The target is a DnaD domain-containing protein from Bacillales.

Target sequence: MSKNKKRYKKVSGKVIHGTTAEERFKEIHGVTIEEWNAKQEEEFIAKTGMSYDEWYIKQVNSSTPIDYLKNRNGAVSQDDVELVKDLQKLGLNDCVINVLLDYVKIVSKIGFIHSLVREMGEIWLKKNVLTIESAIAFVREEWKN

Starting minibinder sequence: SFSGMTPEEAVARFVNYLFKAKKMMRYIRRNGISDEAARAFKEAVREAYLDFKRLFPNLSEEYVEIVDDAFNEVQAE

All structures and outcomes here are computed predictions, not measurements.

The first mutant, N16Q with K23M, is predicted to bind more weakly than the start, which remains the running best. Both swaps lie in helix 1. Gln16 keeps the hydrogen bond to target Asn37 but leaves Trp36, while Met23 still rests against target Trp143 but cannot donate lysine's hydrogen bond to its backbone. Packing around target Phe25 also thins, so either swap could be responsible.

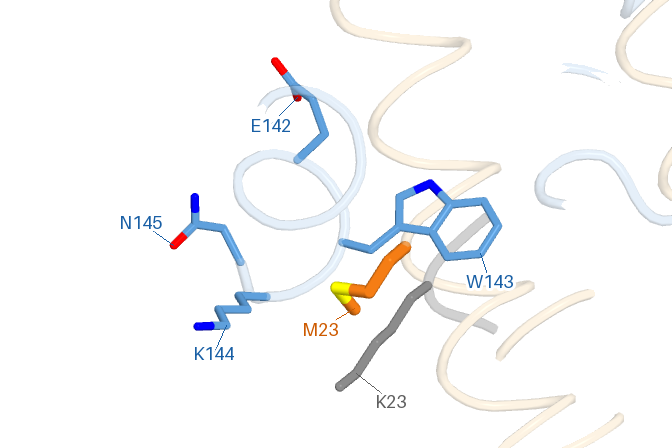
K23M beside target Trp143 and Asn145, with the old side chain gray, the new one orange and target residues blue. Each close-up shows one of several predicted models, with close polar atoms joined by dashes; some don't hold up in repeat predictions, and the text doesn't count them.

E47R, in helix 2, leaves predicted binding about the same. Glu47 only grazes target Ile110, whereas the longer arginine lies against it. That extra loop contact seems to add little, and the swap is not kept.

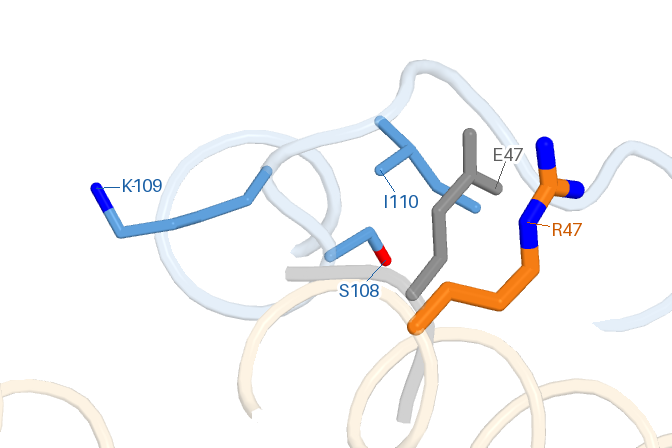
E47R with target Ser108, Lys109 and Ile110.

Pairing E47R with E62D also makes no real difference to predicted binding. Arg47 again reaches target Ile110, and binder Tyr17 gains a hydrogen bond to the backbone of target Val107. In helix 3, the shorter Asp62 largely gives up glutamate's contact with target Ile28. The start is still the running best.

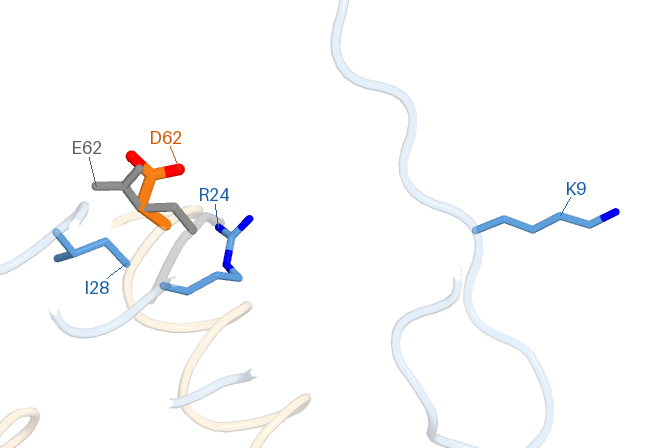
E62D with target Lys9, Arg24 and Ile28.

With V11K and A37Y, predicted binding is far weaker. The binder cannot be placed reliably on the target, so there are no new contacts to read. Before, Val11 in helix 1 just brushed target His29, and Ala37 in helix 2 sat against target Leu116. A tyrosine may not fit where that methyl group did, though the new charge at position 11 could also contribute.

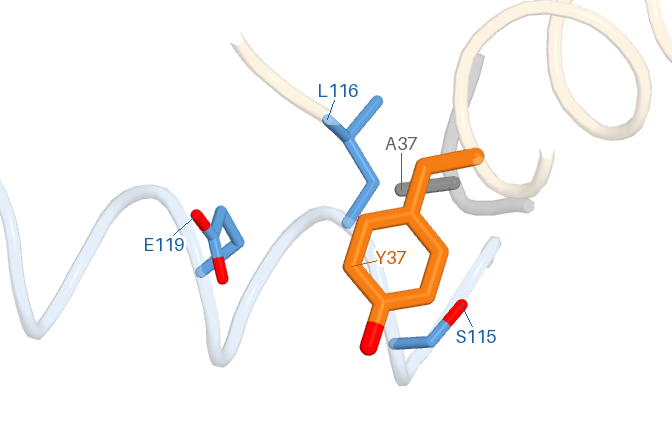
A37Y with target Ser115, Leu116 and Glu119.

The Y27F mutant is predicted to bind more tightly and becomes the running best. Tyr27, in helix 1, lies against target Met120, Phe138 and Glu142; phenylalanine keeps these neighbours and adds Ile123. This mostly nonpolar patch probably suits a ring with no hydroxyl to desolvate. The gain comes even though binder Asn31 loses its hydrogen bond to target Lys127.

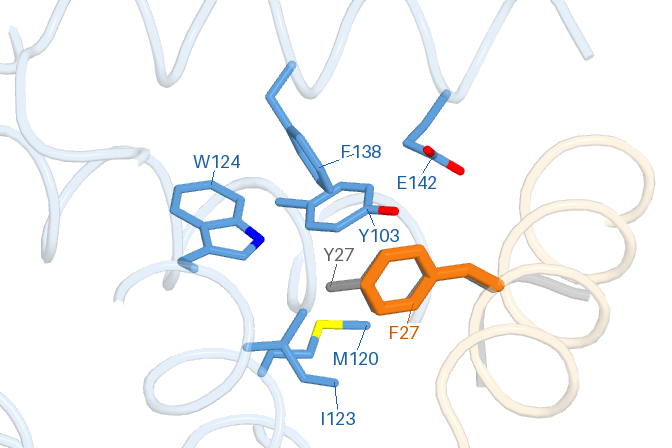
Y27F among target Met120, Ile123, Phe138 and Glu142.

On this Phe27 background, E65A has little effect on predicted binding. Glu65, in helix 3, is only marginally in touch with target His17 and Arg24 here, so alanine has little to lose by making no lasting contact. Binder Ala48 also meets target Lys109, but the swap is not carried forward.

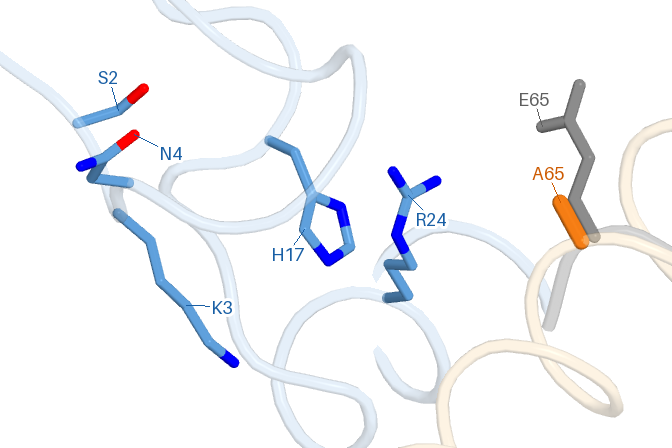
E65A with target His17 and Arg24.

Y63F and E65N together are predicted to bind about as well as the running best, which stays. Phe63 leans on target Ile28 as the tyrosine did, suggesting the hydroxyl is dispensable, and Asn65 merely skims target Arg24. Binder Ala44 loses contact with target Ile113 at no evident cost.

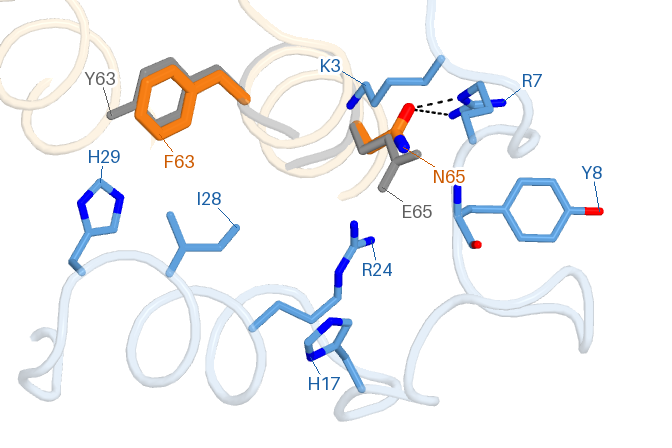
Y63F and E65N with target Arg24, Ile28 and His29.

Predicted binding is weaker for F27I with I33Y. Tyr33, in the loop after helix 1, keeps the isoleucine's contacts with target Leu116, Glu119, Met120 and Ile123. Ile27, however, loses target Met120, Ile123 and Phe138, touching only Glu142 and Trp143. Binder Arg30 also trades its salt bridge with target Glu142 for a hydrogen bond to that residue's backbone. A short, branched side chain plausibly fills the ring's space poorly, although the two swaps are not separated.

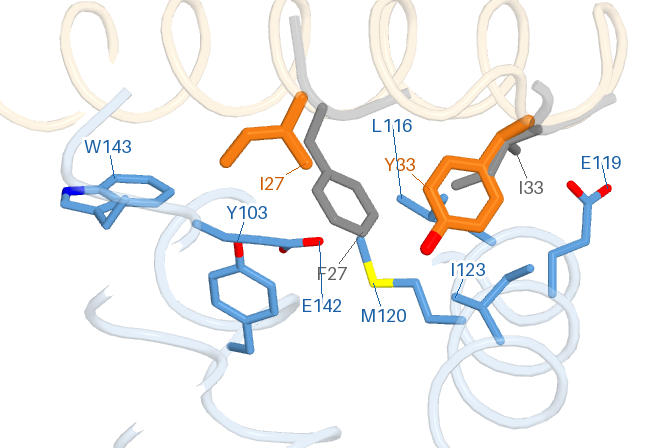
F27I and I33Y with target Leu116, Met120, Ile123, Glu142 and Trp143.

F27K alone is predicted to bind more weakly. Lys27 forms a salt bridge with target Glu142, but binder Arg30 loses its own, and the ring's contacts with target Met120, Ile123 and Phe138 vanish. Binder Met24 also shifts from target Met120 to Trp143. A relocated charge pair apparently cannot replace that hydrophobic packing, and Phe27 stays.

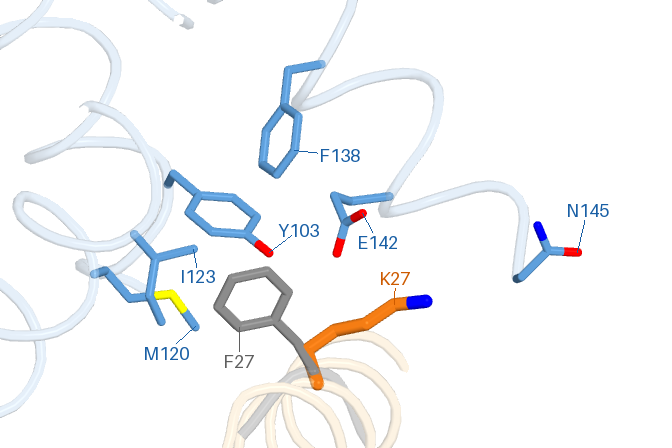
F27K with target Met120, Ile123, Phe138 and Glu142.

A12P with Y17R, both in helix 1, gives stronger predicted binding, and both swaps join the running best. Pro12 retains alanine's contacts with target Phe25 and Trp36 and adds His29; proline rings often sit well against aromatic faces. Arg17 has only glancing contact with target Ile106 and Val107, where Tyr17 rested on Val107, and binder Ala48 now meets that valine. This mutant alone cannot say which swap matters.

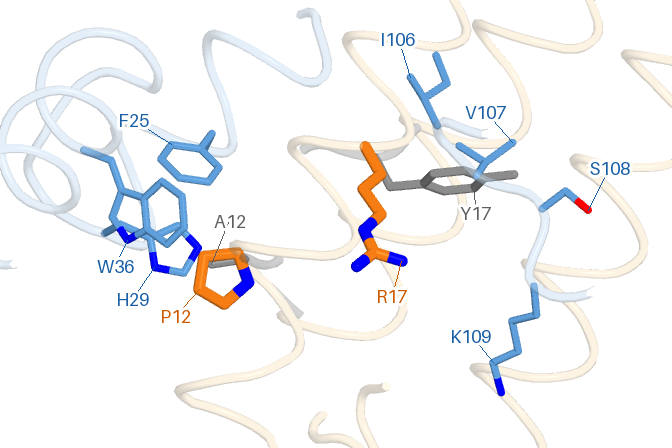
A12P and Y17R with target Phe25, His29, Trp36, Ile106 and Val107.

Adding K20R leaves predicted binding essentially unchanged. The arginine, in helix 1, keeps lysine's contact with target Trp143 and extends to Ile106, while binder Arg13 gains a hydrogen bond to target Gln40. Either long cationic side chain seems adequate beside the indole, and Lys20 is retained.

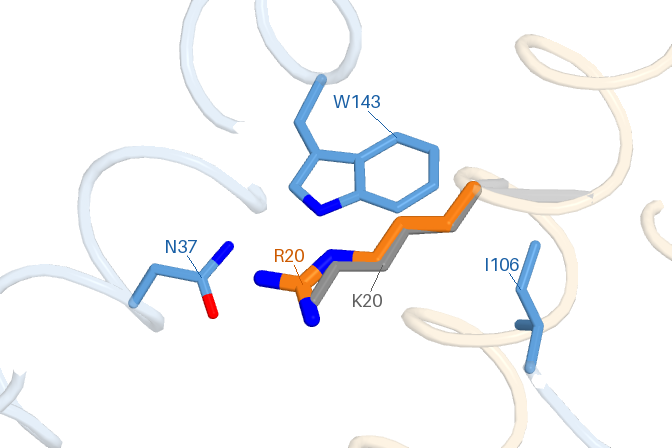
K20R with target Asn37, Ile106 and Trp143.

The mutant carrying L55R and E62D is level with the running best in predicted binding. Position 55, in helix 2, makes no lasting target contact with either side chain, and this time Asp62 preserves the contact with target Ile28. Binder Ile66 exchanges target Phe25 for Ala21. Neither swap is kept.

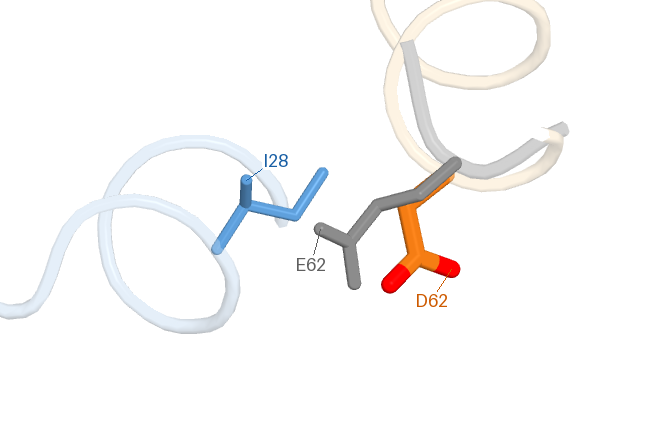
E62D beside target Ile28.

Predicted binding hardly moves with R26K. Arg26, in helix 1, only just reaches target Asn145, and lysine makes no steady contact. Target Glu22 loses both its salt bridge to binder Lys22 and its like-charge approach to binder Glu73, changes that may offset each other. Arg26 stays.

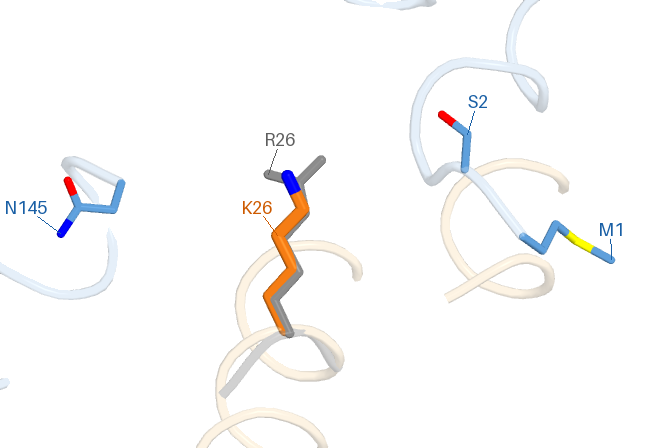
R26K with target Met1, Ser2 and Asn145.

I66L, in helix 3, is predicted to bind more tightly and is carried forward. Leucine keeps isoleucine's contacts with target Arg24, Phe25 and Ile28 and adds Ala21, although binder Pro12 slips off target His29. Branching one carbon farther from the backbone may fit this face of the target helix better, and leucine is also generally more comfortable in a helix.

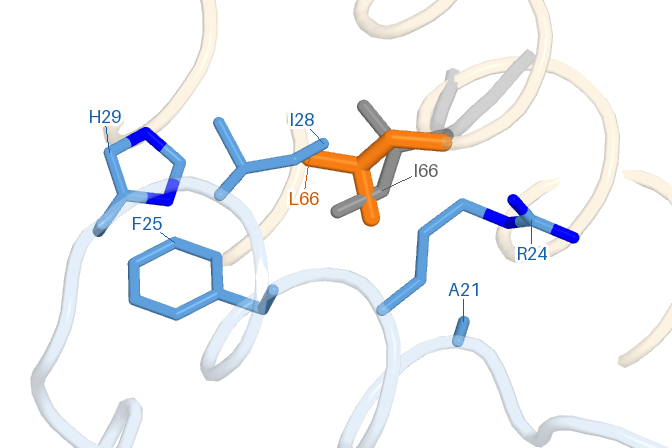
I66L against target Ala21, Arg24, Phe25 and Ile28.

With N16Y, predicted binding is much the same, and the running best keeps Asn16. Tyrosine preserves the contact with target Ile33 and a hydrogen bond to Asn37, while adding packing against Trp36 and Asn37. There appears to be room for a ring, but no net reward.

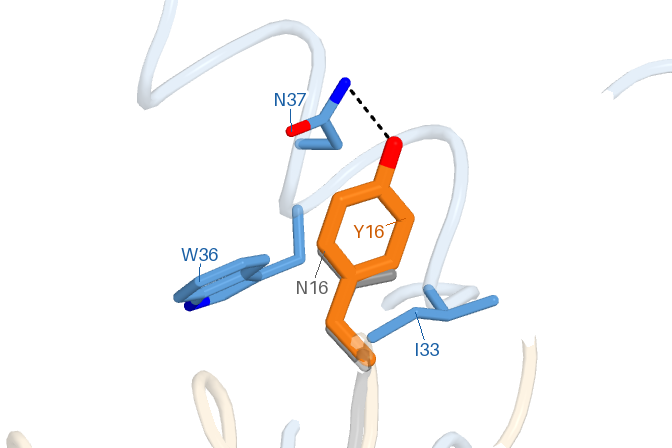
N16Y with target Ile33, Trp36 and Asn37.

Combining P12A with K20R makes predicted binding weaker. Ala12 still touches target Phe25 and Trp36, and Arg20 still touches target Trp143, so the contacts do not explain the result. Because K20R alone was neutral on an earlier background, losing proline is the likelier cause, perhaps through its fit or its restraint on the backbone.

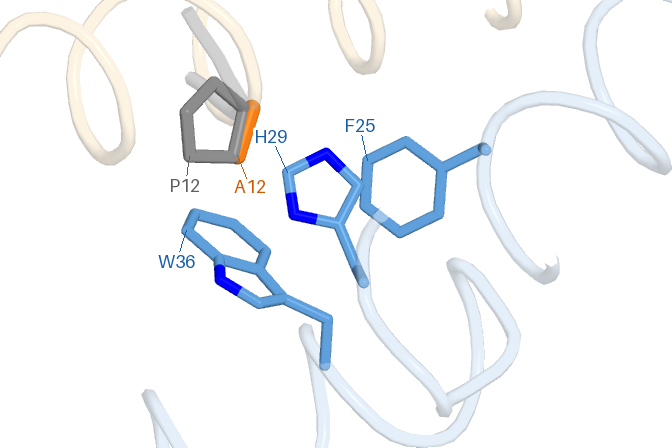
P12A with target Phe25, His29 and Trp36.

The best design overall carries A12P, Y17R, Y27F and I66L, and is predicted to bind far more tightly than the start, with a confidently modelled interface.

Final sequence: SFSGMTPEEAVPRFVNRLFKAKKMMRFIRRNGISDEAARAFKEAVREAYLDFKRLFPNLSEEYVELVDDAFNEVQAE

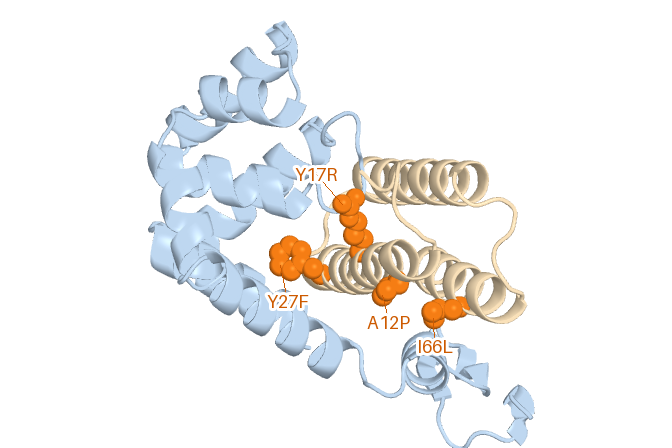
The final complex, with the target pale blue, the binder pale orange and the side chains that differ from the start as orange spheres.

For this target, the predictions favor well-fitted nonpolar side chains on two patches. At one, binder position 27 does best as phenylalanine against target Met120, Ile123 and Phe138, with binder Met24, Ile28, Ile33, Ala37 and Phe41 extending the hydrophobic surface. At the other, around target Phe25, Ile28 and Trp36, they favor leucine at binder position 66 and probably proline at 12, alongside Phe19. The best design also keeps polar links from binder Asn16 to target Asn37, Lys23 to the target's Trp143 backbone, Arg30 to target Glu142 and Ser34 to target Glu119.

The swaps tried at binder positions 20, 26, 47, 55, 62, 63 and 65 appear to matter little. The predictions disfavor lysine at 27 and, with the caution that each came paired with another swap, isoleucine at 27, a bulky residue at 37 and the loss of the hydrogen bond donor at 23.